# Mutating a minibinder against a flavodoxin-like domain-containing protein

Target sequence: MGKTLVIYYSRKGQNYVNGSIKNLPKGNTEIVAEFIRDAVGSDLFEVKTKKTYAEDYRKCTEEAKEEIKNQVFPELIEQLDSVADYDSIVVAGPCWWGTYPMAVFTQLKGLDFIGKKVFSLMTHEGSGIGGSPVALRKYCVGAEVGEGLAIHGAEAAESKATVEAWAKRNL

Starting binder sequence: DVQELVIKVYDIKIDIFFSDNNKEFLYEQKQKLKEIEKEFKEKFPDDKEAQEFVNALIGFVEKKIERKLR

Every structure and change in binding described here is a computed prediction, not a measurement.

## Design 1: Q3M

What happens when methionine replaces Gln3, a residue in the binder's first helix that rests against target Ile68 and hydrogen-bonds to the backbone of target Trp97?

Prediction: The mutation is expected to reduce affinity. Met3 touches target Thr99 instead, and its inability to make the same hydrogen bond probably contributes to the loss.

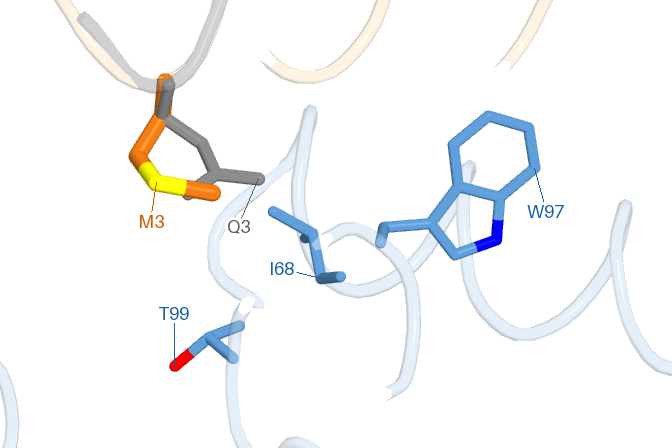
Q3M beside target Ile68, Trp97 and Thr99, with the old side chain gray, the new one orange and target residues blue. Only one of the repeated predictions is pictured each time, with dashes for its possible hydrogen bonds; a bond that most other predictions lack is treated as absent in the text.

## Design 2: R67K

Binder Arg67, in the third helix, has no lasting contact with the target. Does lysine make a difference?

Prediction: The score is essentially unchanged, and the starting design remains the current lead. Lys67 keeps the positive charge and likewise finds no regular partner.

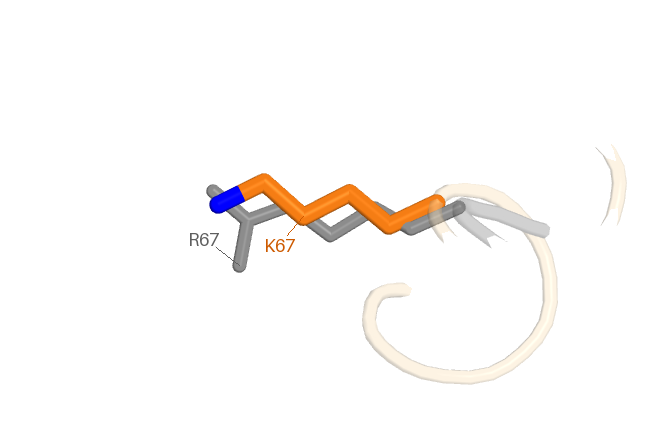
R67K, with no target residue near enough to draw.

## Design 3: I14L

In the first helix, binder Ile14 lies against target Thr61 and Trp97. How does its isomer leucine fare?

Prediction: Modelled affinity stays about level, so Ile14 remains. Leu14 keeps Trp97 but loses Thr61, suggesting that the site tolerates different branching in a side chain of this size.

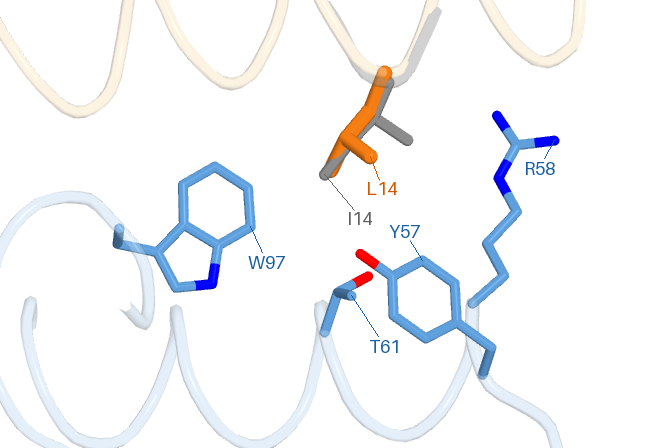
I14L among target Tyr57, Arg58, Thr61 and Trp97.

## Design 4: I14F

What if the same Ile14, touching target Thr61 and Trp97, becomes phenylalanine?

Prediction: This design is superior by the score and becomes the current lead. Phe14 holds both contacts and adds target Tyr57, although binder Asp11 slips off Trp97. The larger ring probably spans the space between two target aromatics as neither isoleucine nor leucine does.

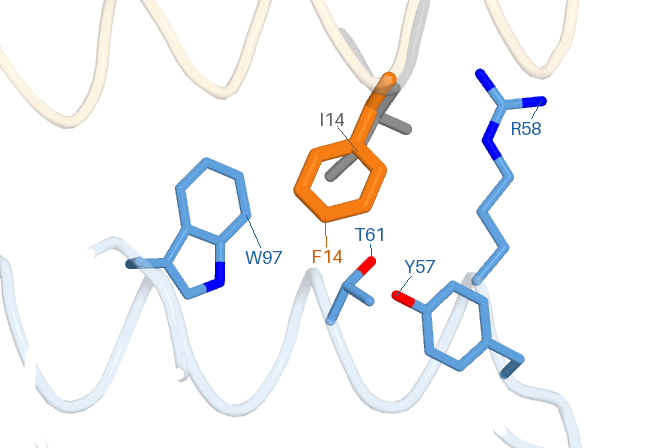
I14F among target Tyr57, Arg58, Thr61 and Trp97.

## Design 5: F14I, F17V and E49D

Binder Phe14 meets target Tyr57, Thr61 and Trp97, while Phe17, one turn along, covers target Tyr16, Gly19, Ser20 and Ile21. In the third helix, Glu49 touches target Val134 and forms a salt bridge with Arg137. What follows from shrinking all three?

Prediction: Expected affinity falls. Ile14 retains only Trp97 and Val17 only Tyr16, whereas Asp49 preserves both interactions. Lost aromatic surface is the likely cause, consistent with the earlier comparison at position 14.

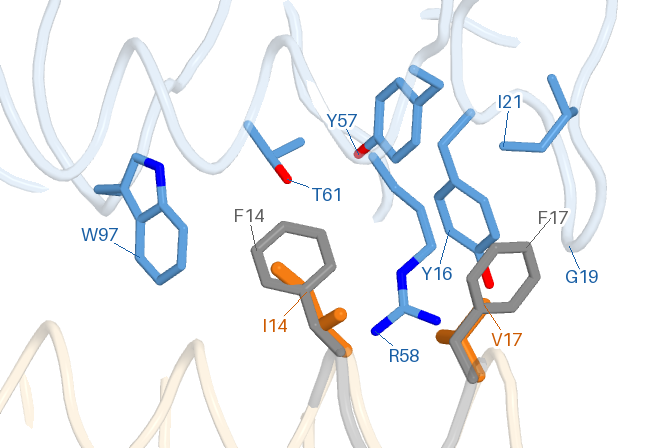
F14I and F17V with nearby target residues, including Tyr16, Tyr57 and Trp97.

## Design 6: F17D

How does the current lead respond when a small, charged aspartate replaces its Phe17, which lies over target Tyr16 and Gly19 through Ile21?

Prediction: The two designs score about equally, and Phe17 stays. Asp17 touches Tyr16 and hydrogen-bonds to it, and binder Phe18 now reaches Tyr16 too. These gains may offset the missing ring.

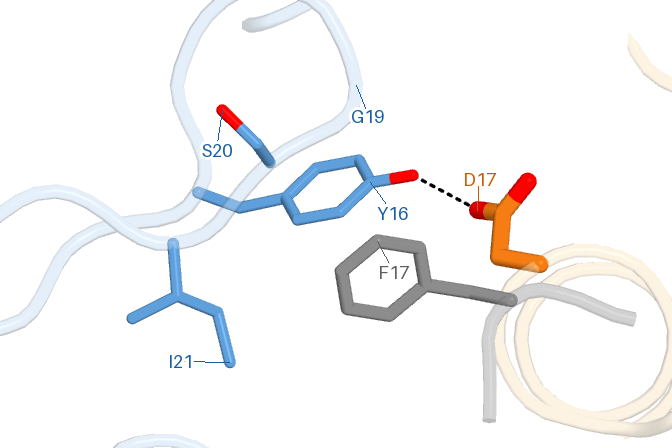
F17D near target Tyr16, Gly19, Ser20 and Ile21.

## Design 7: F17H

And what if histidine, a polar ring, takes the place of Phe17 on that same patch?

Prediction: By the score, histidine is inferior. His17 touches target Tyr16 and hydrogen-bonds to both Tyr16 and the Gly19 backbone, but binder Phe14 and Phe18 each lose target Tyr57. The new bonds seem to come at the expense of neighboring aromatic packing.

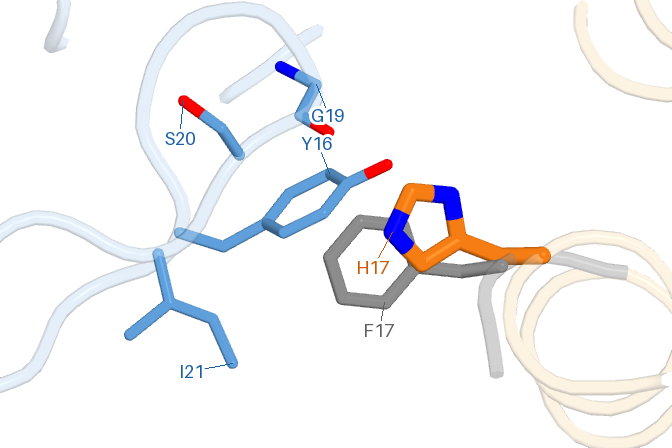
F17H near target Tyr16, Gly19, Ser20 and Ile21.

## Design 8: D11Y, F53Y and F60Y

Binder Asp11 forms a salt bridge with target Lys65. From the third helix, Phe53 lies on target Gly98, Gly130 and Gly131, and Phe60 on Glu125 and Gly126. What do three tyrosines do here?

Prediction: Together they are expected to reduce affinity sharply. Tyr11 touches Lys65 and Trp97 without a salt bridge, Tyr53 loses Gly98, and Tyr60 keeps Gly126 while hydrogen-bonding to the Glu125 backbone. Binder Ile7, Phe14 and Phe17 also shed contacts. The missing charge pair and the need to accommodate hydroxyls could both matter.

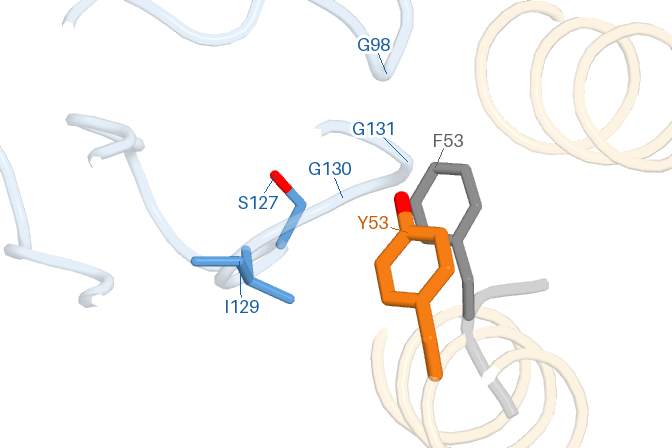
F53Y beside target Gly98, Ser127, Ile129, Gly130 and Gly131.

## Design 9: F14V, F17I and F18Q

Binder Phe14 spans target Tyr57, Thr61 and Trp97, Phe17 covers the Tyr16 patch, and Phe18 leans on target Tyr57 and Arg58. What comes of exchanging these rings for valine, isoleucine and glutamine?

Prediction: The result is far inferior by the score. Val14 only grazes Trp97, Ile17 hardly reaches Tyr16, and Gln18 has no stable partner. This end of the first helix apparently loses most of its grip.

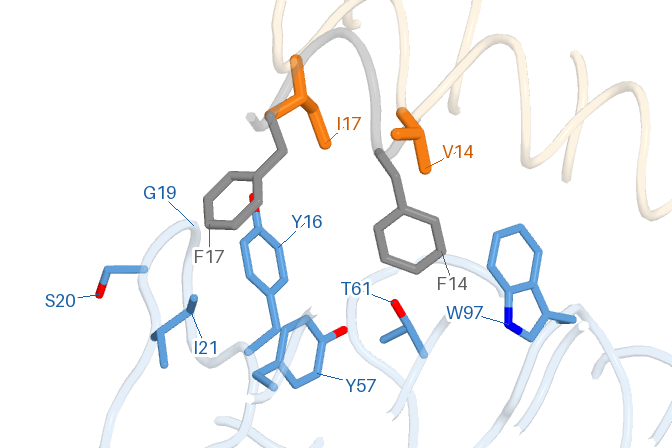
F14V and F17I facing target residues that include Tyr16, Tyr57 and Trp97.

## Design 10: Q3N, V6M and L57Q

Binder Gln3 contacts target Ile68 and the Trp97 backbone. Val6 brushes target Trp97 and Gly98, and Leu57, in the third helix, just reaches target Ser127. Which way do asparagine, methionine and glutamine move things?

Prediction: Computed affinity drops. Asn3 merely skims target Gln71, and Met6 remains peripheral. Gln57 lies against Ser127 and bonds to its backbone, while binder Tyr10 loses its own hydrogen bond to Ser127. Other contacts shift both ways, but the bonds lost at positions 3 and 10 may outweigh the gains.

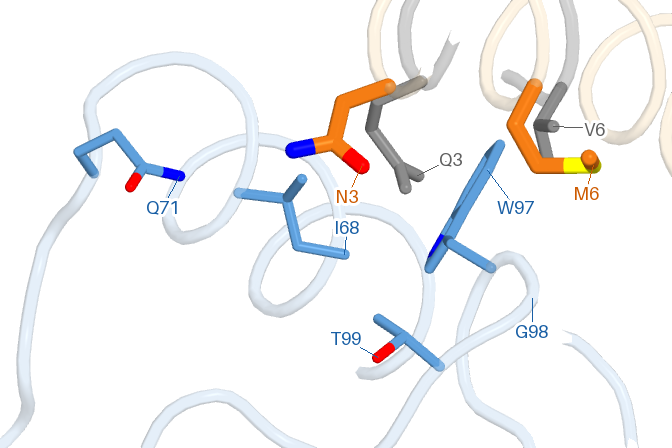
Q3N and V6M near target Ile68, Gln71, Trp97, Gly98 and Thr99.

## Design 11: K13R

Binder Lys13, in the first helix, rests against target Tyr16. How does arginine compare?

Prediction: No appreciable change in affinity is expected, and lysine is retained. Arg13 makes the same contact, so either long, positive side chain seems adequate.

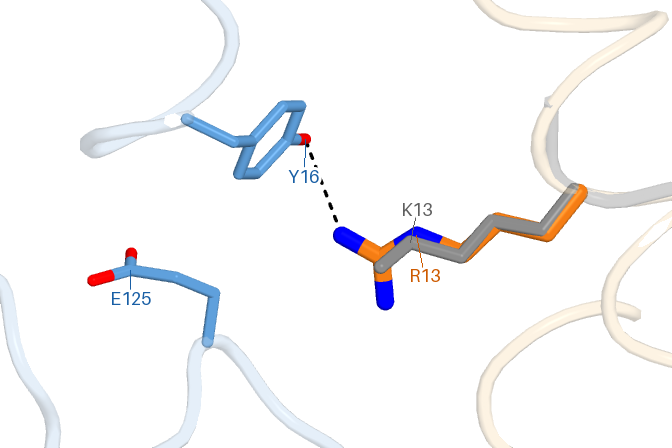
K13R with target Tyr16 and Glu125.

## Design 12: F18D, E49T and F53T

Binder Phe18 touches target Tyr57 and Arg58, Glu49 engages Val134 and Arg137, and Phe53 covers Gly98, Gly130 and Gly131. What happens with an aspartate and two threonines?

Prediction: Modelled affinity falls steeply. Asp18 gains a salt bridge with Arg58 but leaves Tyr57, Thr49 disengages, and Thr53 keeps only Gly130. The new charge pair presumably cannot repay the loss of the old one and of two rings.

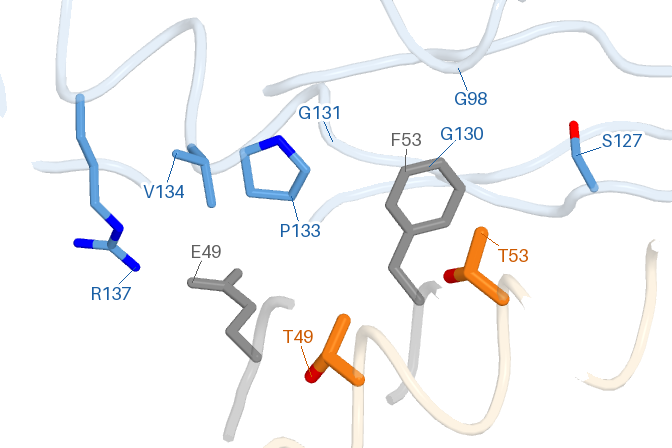
E49T and F53T near target residues including Gly130, Gly131, Val134 and Arg137.

## Design 13: I7V, Y10A and F18R

Along the first helix, Ile7 meets target Lys65 and Trp97, Tyr10 covers Trp97 and Gly98 and hydrogen-bonds to Ser127, and Phe18 meets Tyr57 and Arg58. How do valine, alanine and arginine perform?

Prediction: This combination scores as greatly inferior. The binder cannot be placed reliably, so there are no new contacts to explain the result. Plausibly, the smaller residues uncover Trp97 while Arg18 repels target Arg58.

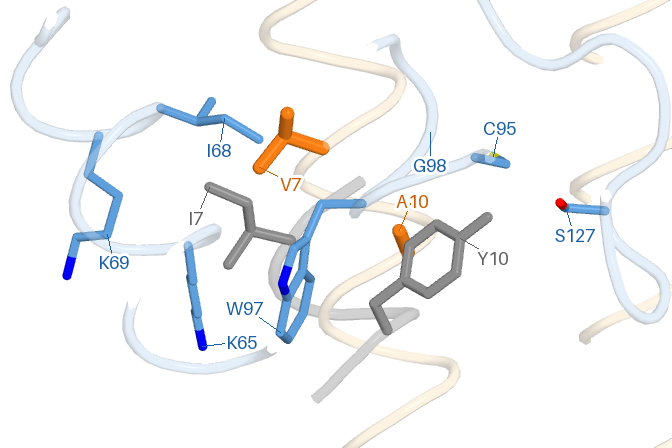
I7V and Y10A with target residues including Lys65, Trp97 and Ser127.

## Design 14: L5I, Y10W and L57F

Binder Leu5 makes no consistent target contact, Tyr10 engages target Trp97, Gly98 and Ser127, and Leu57 only brushes Ser127. What is the effect of isoleucine, tryptophan and phenylalanine, respectively?

Prediction: The trio is expected to enhance affinity, and all three enter the current lead. Trp10 gives up the hydrogen bond but lies against target Cys95, Trp97, Gly98 and Ser127. Phe57 reaches Gly98, Ser127 and Gly130, while Ile5 stays uninvolved. Among other shifts, binder Phe53 leaves Gly98 and Phe17 leaves Gly19.

Broad rings probably suit these glycine-rich loops, where the backbone is accessible, though no single mutation can be credited.

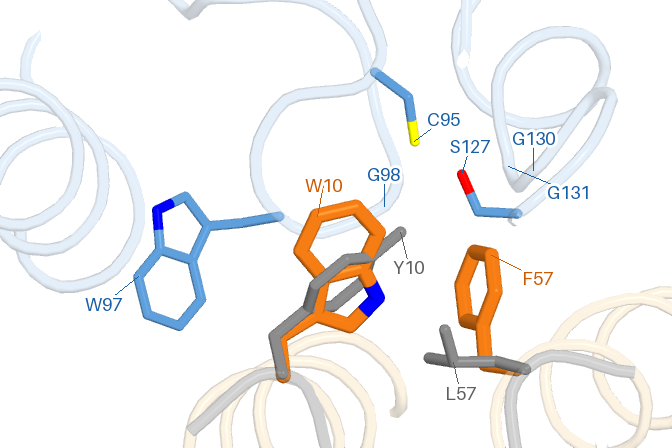
Y10W and L57F by target Cys95, Trp97, Gly98, Ser127, Gly130 and Gly131.

## Design 15: F17D

In the current lead, Phe17 touches target Tyr16, Ser20 and Ile21. What does aspartate do in this setting?

Prediction: Here it is superior by the score and is carried forward. Asp17 again touches and hydrogen-bonds to Tyr16. Binder Phe18 spreads onto Tyr16 and Ile21, and Ile7 regains target Lys65, though Phe60 loses Glu125 and binder Lys64 loses a hydrogen bond to Tyr16.

Phe18 does not gain Ile21 in Design 6, which may explain why the same mutation is neutral there. A mutation's value can depend on its surroundings.

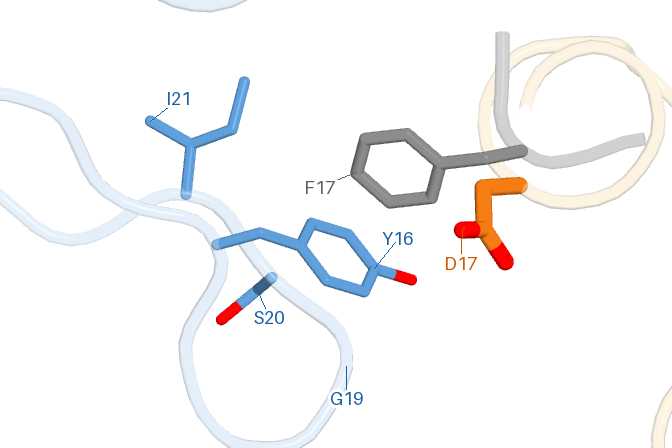
F17D alongside target Tyr16, Gly19, Ser20 and Ile21.

## Design 16: N22S

Asn22 sits in a binder loop without any persistent target contact. Does a change to serine matter?

Prediction: Serine is expected to reduce affinity, so Asn22 stays. Ser22 has no regular target partner either, and the contacts leave this result unexplained.

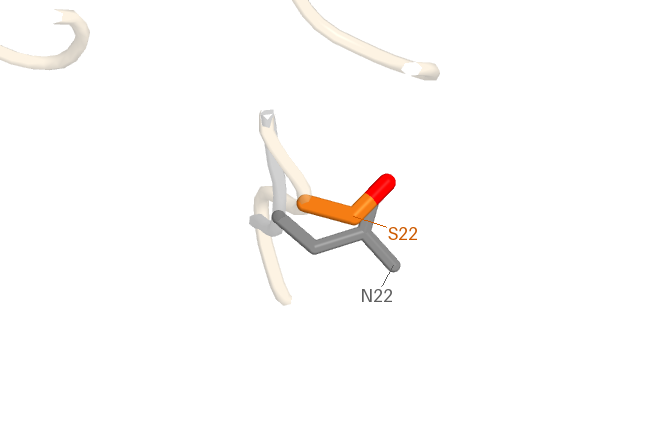
N22S, with no target residue within drawing range.

## Design 17: F60G

Binder Phe60 lies over target Gly126 and Ser127. What if glycine removes the side chain altogether?

Prediction: A large loss of computed affinity follows. Gly60 no longer engages the target, and binder Phe57 loses target Gly98 and Gly130. Phe60 may support its neighbor as well as cover the loop, and glycine could also loosen the helix.

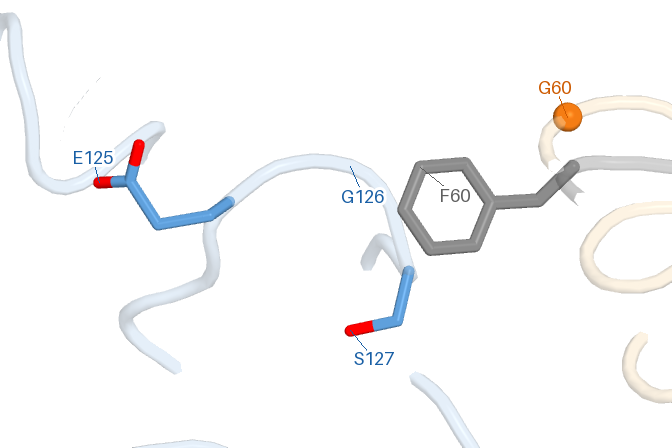
F60G beside target Glu125, Gly126 and Ser127.

## The final design and what the target favors

Design 15 is the best overall, carrying L5I, Y10W, I14F, F17D and L57F. It is far superior to the start by the score, and its interface is predicted with confidence.

Final binder sequence: DVQEIVIKVWDIKFDIDFSDNNKEFLYEQKQKLKEIEKEFKEKFPDDKEAQEFVNAFIGFVEKKIERKLR

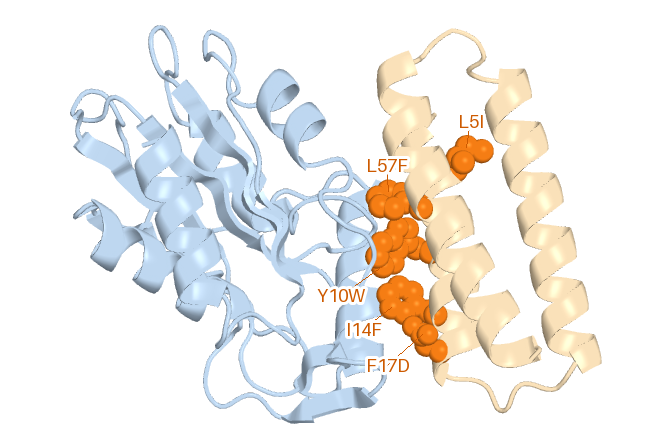
The final complex, with the target pale blue, the binder pale orange and side chains that differ from the start as orange spheres.

On the binder's first helix, the predictions favor hydrophobic bulk around target Trp97, supplied by Ile7, Trp10 and Phe14. Phe14 also reaches target Tyr57, and Phe18 links that region to Tyr16 and Ile21. On the third helix, they favor phenylalanines at 53, 57 and 60 against the target's glycine-rich loops. Single mutations support the rings at 14 and 60, while evidence for the others comes from combined changes.

Polar binder residues complete the interface: Gln3 bonds to the backbone of target Ile68, Asp11 pairs with Lys65, and Glu49 pairs with Arg137. Asp17 bonds to Tyr16, with a predicted benefit seen only after L5I, Y10W and L57F are in place.

The predictions argue against shrinking the aromatic anchors, replacing Gln3 with methionine or Asn22 with serine, and introducing tyrosines together at 11, 53 and 60. They also caution against gaining a hydrogen bond or salt bridge at the cost of packing that no neighbor restores.